The target is the delta subunit of ATP synthase from Gammaproteobacteria, which helps link the enzyme's catalytic head to its peripheral stalk. The site is a mostly helical surface, rich in acidic side chains, with some lysines and hydrophobic patches.

Target sequence: MAELTTVARPYAKAAFEHAMAENALSSWSDMIDFAAAVVADKQMKSLLSSPHLTHEQQRDAMLKVCEGKLDAQGQNFIKLLSQNHRLLVLPQIADIFEHLKAEFEKTVDARITSAAELTAEQQDKLKQKLALKLGRQVNIEVKIDADLLGGLVIEAEDMVIDGSVRGKLAKLSETLKV

The binder is an antibody Fv, numbered sequentially along each chain, and it starts as: VH: EVKLLESGPGLVQPSQTLSLTCTVSGFSLTSYGVSWVRQPPGKGLEWIAAIWYDGNKDYNSALKSRLSINRDTSKSQVFLKMNSLQTEDTAIYFCTRTIKYGGLDYWGPGTMVTVSS VL: DIQMTQSPPSLSASLGDKVTITCQASQDVLAILAWYQQKPGKAPRQLIRYTDYLLLGTPSRFSGSGSGRDFSFSISNVASEDIASYYCLQAFSPWTFGAGTKLEIK

Predicted structure:
């Protein structure tokens, strides 16, 4: 049980990061949950455990039963799991994915101080990158501070990322004791 | 923390329309579905309707002609209406968080609806 | 609509017994079946998902098995806290509970 969860975690995290980057967490949850239920089927378990079948044969059986339920990326995920002999841990993958999705729902507020105005496109990209870094849904507030001289300062809960030119100059000044 | 809470009229007369509200917190209605499940006194559970994360709806086929489920995602509320009430509709009504193939993972405490003259 | 036939409607067991409850679907639901426990006066609690996957907090003495149309739920080493009604739910095609099984300890 603990060993299966440990093996499943990297795959669940990879699927979660991919789904989050595509704003597709709920559709990936549906695909993974369906595949997990298929793997739990008695006949499918027997097929996936057989030493007489290649991983390609097991892959094709999974893809056949899941026909119409997986998009191309979901199908590629099944192929990856089959190649690594991990199809049987899909129930654990689904459980971990659901936990990650639930944590993502705990929204975090991020304050972004920028030297220059950010376009809507730039704000969306930053929001997506920050969400990936934090594993959380992020609301951003942008304020302009020309005294930064360039770059950004990001504050989210206990985390501060100071990528401003002012911050870099202040850090250099401190190092040189000027 | 995931929470669901039902609210409704308690006592209703036959032929009237039942209106129930489920208020949720700790999750988004655009990420999870919500179902209504009822339980007549001393009897089993009956799933009656769901509204999924994408806004699609499904109904128990025996009750479908009398049911309407809707939501307001901005208020985190799901609404159930049931027309033409009869005494047989007397039950505890639960709302539950719904995962399409995963089932019903979080439940409200339920609200009692009595249909009586 | 998929009918779920759950049996028996009631069970009486001694502490430490093994009990088994069955559900039969009127058509193939693959392994998309869950089991619920409802203690008197409380809302139901999901114990098992995907036929045999025990959710967090479900004691290991609980188990599920089956596929297709025929499913079973077992409690080994029955304890007094297991006094409850138990329901299966098919979640393949919206959506049907079994009629329930009331477990009593004698």

Its heavy chain faces target S26, D30, D33, E98, K101 and E105, while its light chain covers F34, A36, A37, P91 and D95. All structures and binding outcomes here are computed rather than measured. Each variant is built on, and compared with, the current lead: the best design so far.

Compared with the starting design, the variant carrying heavy-chain Y101L and light-chain Y50D shows a large predicted loss of affinity. The heavy-chain tyrosine lay against target D33 and F34 and hydrogen-bonded to K69; the light-chain one bonded to D33 and covered A36 and A37. No reliable complex emerges. Removing both rings and placing a carboxylate near D33 may be too much.

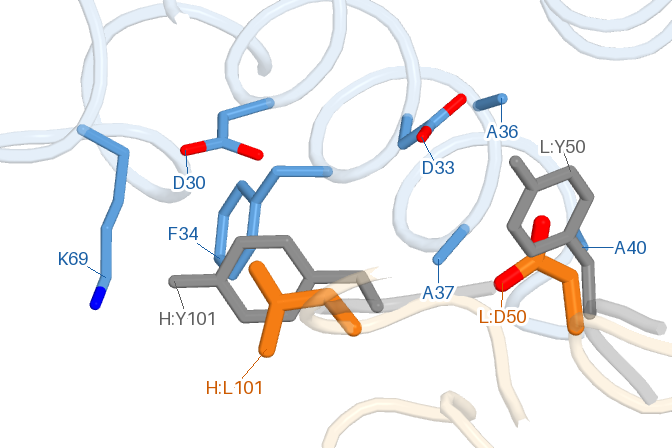
Heavy-chain Y101L and light-chain Y50D laid onto the earlier pose near target D33 and F34, with old side chains gray, new ones orange and target residues blue. Here and below, any dashes link polar atoms that lie close in one sampled model; some don't hold up in repeat predictions, and the text doesn't count them.

Given heavy-chain Y53K and light-chain I32R, the antibody will likely bind far worse. The tyrosine touched target S26 and hydrogen-bonded to D30, and the isoleucine sat on F34 and A37. The new arrangement is uncertain, but a charged arginine seems a poor match for that hydrophobic patch.

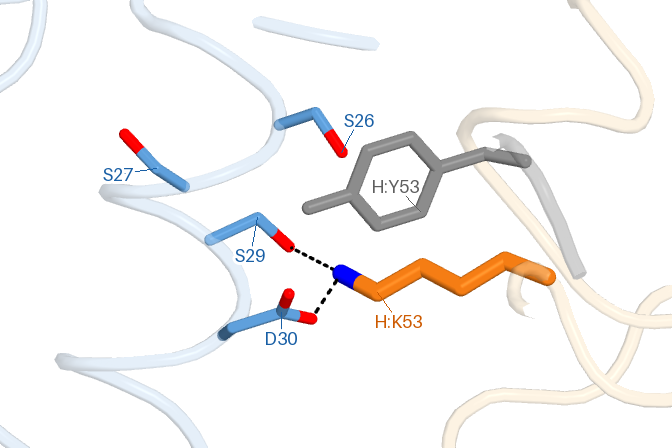
Heavy-chain Y53K beside target S26 and D30.

When heavy-chain S28E and Y53E are introduced, the modelled complex is much weaker, with no dependable structure. The serine's backbone bonded to target E105 and the tyrosine to D30, so each new glutamate could meet a like charge.

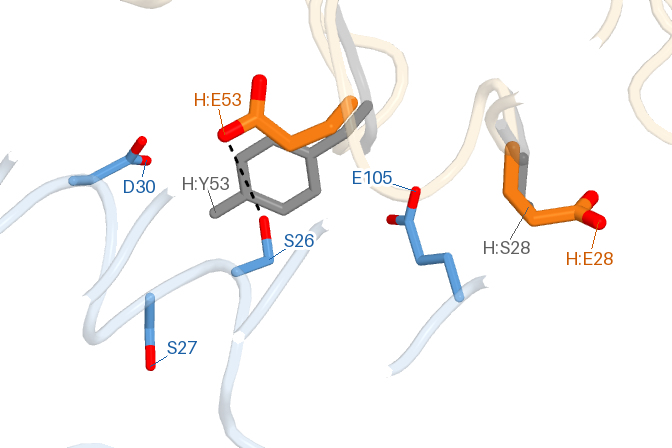
Heavy-chain S28E and Y53E with target S26, D30 and E105.

Engineered into the current lead, heavy-chain S31G and Y32A are predicted to loosen binding sharply. The serine's hydroxyl bonded to target E105, while the tyrosine bonded to E98 and rested on K101. The shortened pair finds no convincing fit, plausibly because little is left to grip this helix.

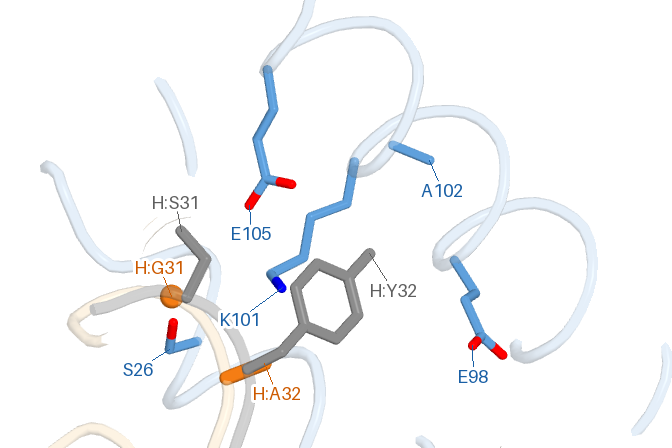
Heavy-chain S31G and Y32A facing target E98, K101 and E105.

Predicted affinity after heavy-chain Y32W and Y101T turns out lower. Tryptophan still covers target E98 and K101 and reaches A102, but trades the hydrogen bond to E98 for one to E105. Threonine keeps only F34, giving up D33 and K69. A new salt bridge from light-chain R49 to target E98 apparently cannot compensate.

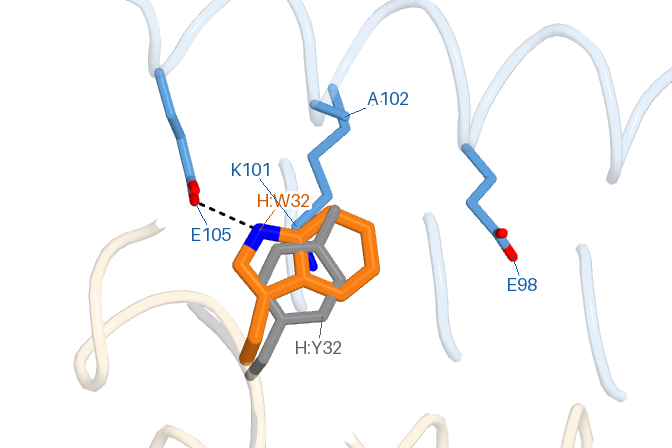
Heavy-chain Y32W among target E98, K101, A102 and E105.

Relative to the current lead, the variant with heavy-chain Y32W and K100E shows a steep drop in computed affinity. Its placement is unresolved. The lysine lay against target D30, and since the tryptophan found a pose in the previous variant, repulsion between the new glutamate and D30 is a reasonable suspect.

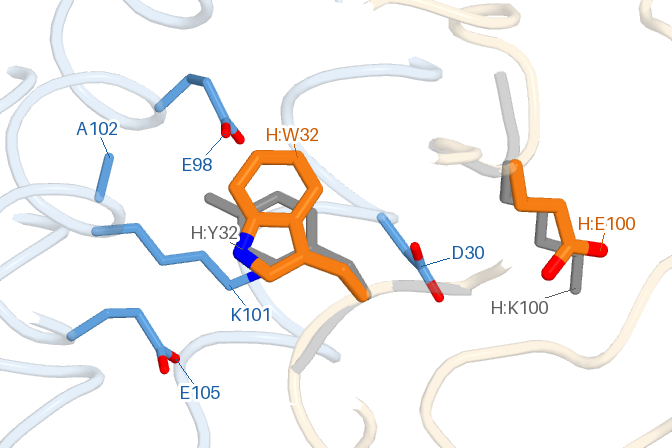
Heavy-chain Y32W and K100E overlaid on the earlier pose, with target D30, E98 and K101.

With heavy-chain F27M and S31I, the antibody is expected to bind worse. Methionine, like phenylalanine, only grazes target E105. Isoleucine keeps the backbone bond to S26 and leans on K101, F104 and E105, but loses the hydrogen bonds to K101 and E105. Extra packing seems a poor exchange for those polar links.

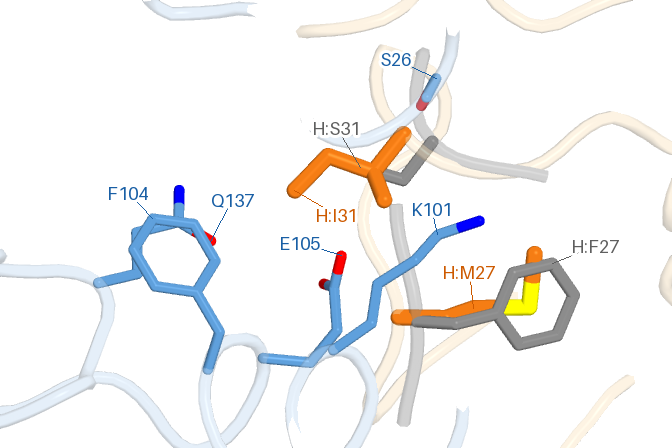
Heavy-chain F27M and S31I near target S26, K101, F104 and E105.

Once heavy-chain Y53W and I99D are in place, the predicted complex is far weaker and cannot be positioned with confidence. Tryptophan lacks the hydroxyl that bonded to target D30. The isoleucine only brushed D33 and E98, but an aspartate there would put a third negative charge near those two.

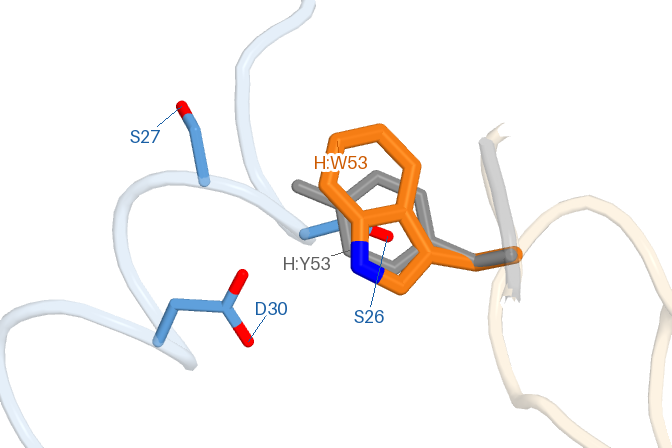
Heavy-chain Y53W superimposed on the earlier pose by target S26 and D30.

Built into the current lead, light-chain Y53H and F92G tighten predicted binding, and both are carried forward. Histidine keeps the tyrosine's contact with target P91 and its hydrogen bond to D95, while letting go of Q92. Light-chain position 92 makes no lasting contact before or after. Elsewhere, light-chain R49 gains a salt bridge to target D95, heavy-chain Y32 and Y101 pick up target E105 and D30 respectively, and light-chain S67 leaves target K42. The Fv may be settling differently, though neither substitution can be credited alone.

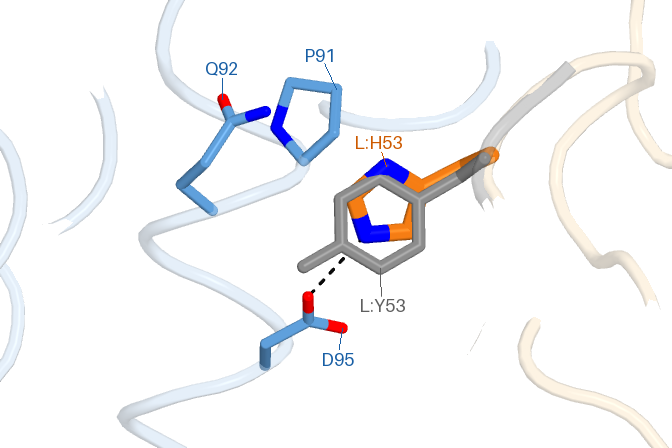
Light-chain Y53H beside target P91, Q92 and D95.

Computed affinity following light-chain Y50T and H53F comes out lower. In the current lead, the tyrosine bonds to target D33 and spans A36, A37, P91 and A94; threonine reaches only A37. Phenylalanine still packs against P91 and D95 but offers no hydrogen bond, and light-chain R49 switches from target D95 to D33. Both coverage and polar pairing probably matter here.

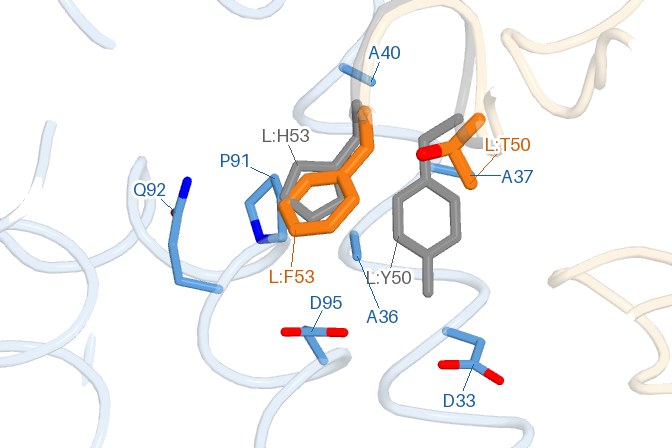
Light-chain Y50T and H53F with target D33, A37, P91 and D95.

Against the current lead, the variant bearing heavy-chain Y32H and Y101F shows a predicted loss of affinity. Phenylalanine preserves the packing on target D30, D33 and F34. Histidine still bonds to E98 but packs only on K101, and heavy-chain S28 loses its backbone bond to target E105. The contacts point toward the smaller ring at heavy-chain position 32, without isolating it.

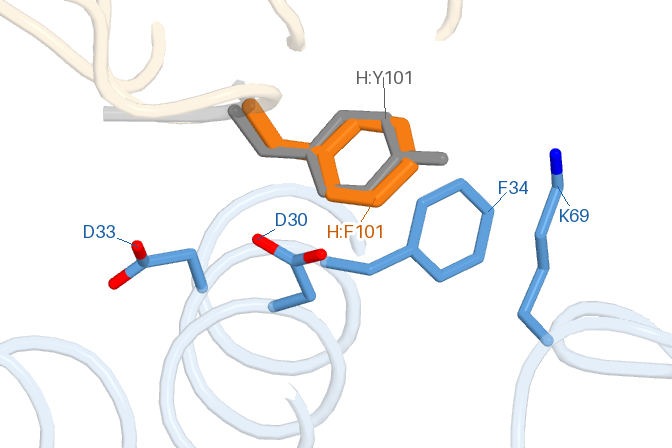
Heavy-chain Y101F near target D30, D33, F34 and K69.

If given heavy-chain F27H and D105Y, the antibody will likely bind about the same, so the current lead stands. Histidine, like phenylalanine, hardly reaches target E105. Tyrosine removes a like charge near E98 but makes no steady contact, and heavy-chain Y32 slips off target E105. Small gains and losses may cancel.

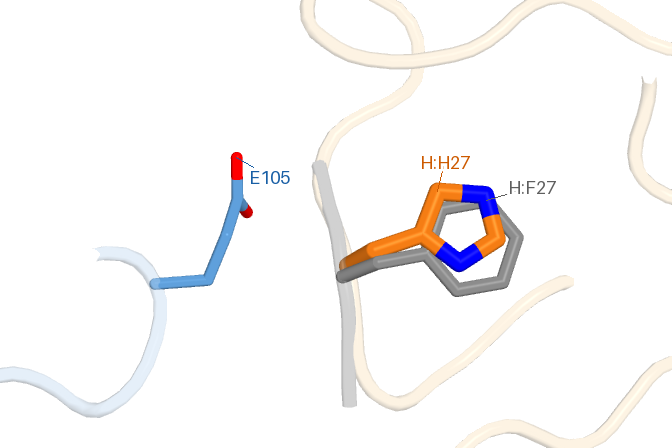
Heavy-chain F27H next to target E105.

When heavy-chain S31T and Y101L are introduced, the computed complex is much weaker, with no trustworthy geometry. Threonine retains a hydroxyl but adds a branch where serine bonded to target S26, K101 and E105. Leucine replaces the ring lying across D30, D33 and F34. Both variants containing this leucine fare very poorly, though it is never tested alone.

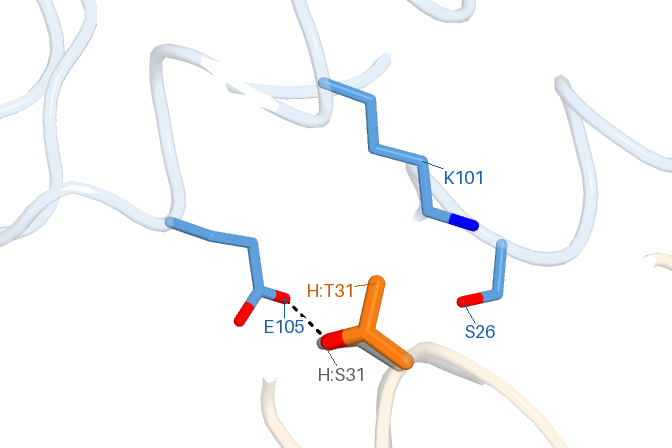
Heavy-chain S31T with target S26, K101 and E105.

Added to the current lead, heavy-chain I99L and light-chain R49F are predicted to loosen binding greatly, leaving the docking uncertain. The isoleucine only skimmed target S29, D33 and E98, whereas the arginine formed a salt bridge with D95. Losing that charge pair is the more obvious explanation.

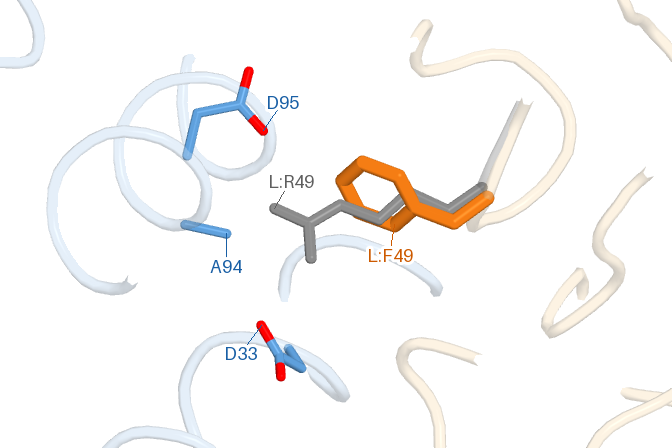
Light-chain R49F placed on the earlier pose near target D33, A94 and D95.

Predicted affinity with heavy-chain I99R and G102A turns out higher, and this variant becomes the current lead. Where isoleucine was scarcely in contact, arginine forms salt bridges with both target D33 and E98. Alanine packs against D33, which glycine only approached, and light-chain G66 gains a backbone hydrogen bond to target K42. A positive charge bridging two carboxylates is an appealing explanation, though the alanine may contribute too.

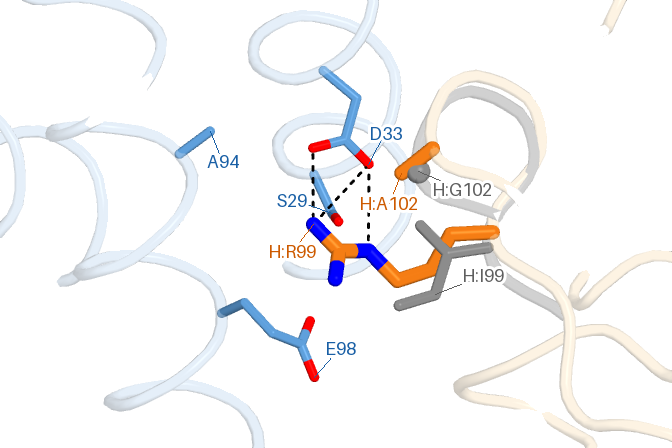
Heavy-chain I99R and G102A with target S29, D33, A94 and E98.

The best design overall combines heavy-chain I99R and G102A with light-chain Y53H and F92G. It has a confidently modelled interface and is predicted to bind far better than the starting design.

Its sequence: VH: EVKLLESGPGLVQPSQTLSLTCTVSGFSLTSYGVSWVRQPPGKGLEWIAAIWYDGNKDYNSALKSRLSINRDTSKSQVFLKMNSLQTEDTAIYFCTRTRKYAGLDYWGPGTMVTVSS VL: DIQMTQSPPSLSASLGDKVTITCQASQDVLAILAWYQQKPGKAPRQLIRYTDHLLLGTPSRFSGSGSGRDFSFSISNVASEDIASYYCLQAGSPWTFGAGTKLEIK

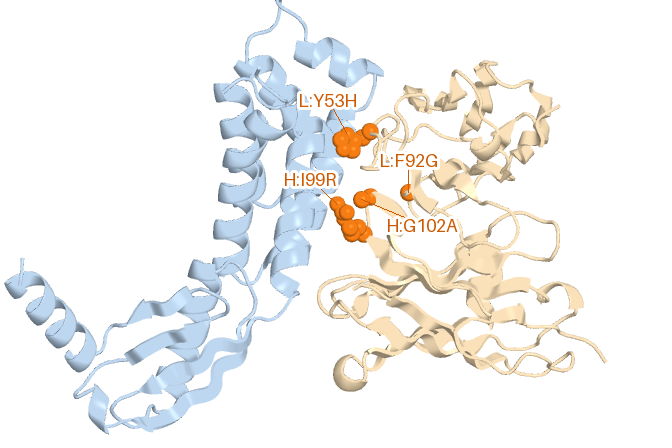
The final complex, with the target pale blue, the binder pale orange and side chains that differ from the start as orange spheres.

For this target, the predictions favor positive charges aimed at the acidic helices: heavy-chain R97 at target E98, heavy-chain R99 between target D33 and E98, and light-chain R49 at target D95. They also favor rings that both pack and hydrogen-bond, namely heavy-chain Y32 at target E98, heavy-chain Y101 across target D30, D33 and F34, light-chain Y50 over target D33 and the nearby alanines, and light-chain H53 at target D95.

Around that core, the favored design keeps a small, polar heavy-chain S31 by target E105, hydrophobic light-chain L30 and I32 on target F34, and light-chain D52 paired with target K45. Heavy-chain Y53 is worth keeping too, since variants with lysine, glutamate or tryptophan there all fare much worse.

Because substitutions come in pairs, these position-by-position lessons are inferences. Taken together, the predictions argue against shrinking the central rings, giving up their hydrogen bonds, or adding carboxylates near target D30, D33, E98 and E105.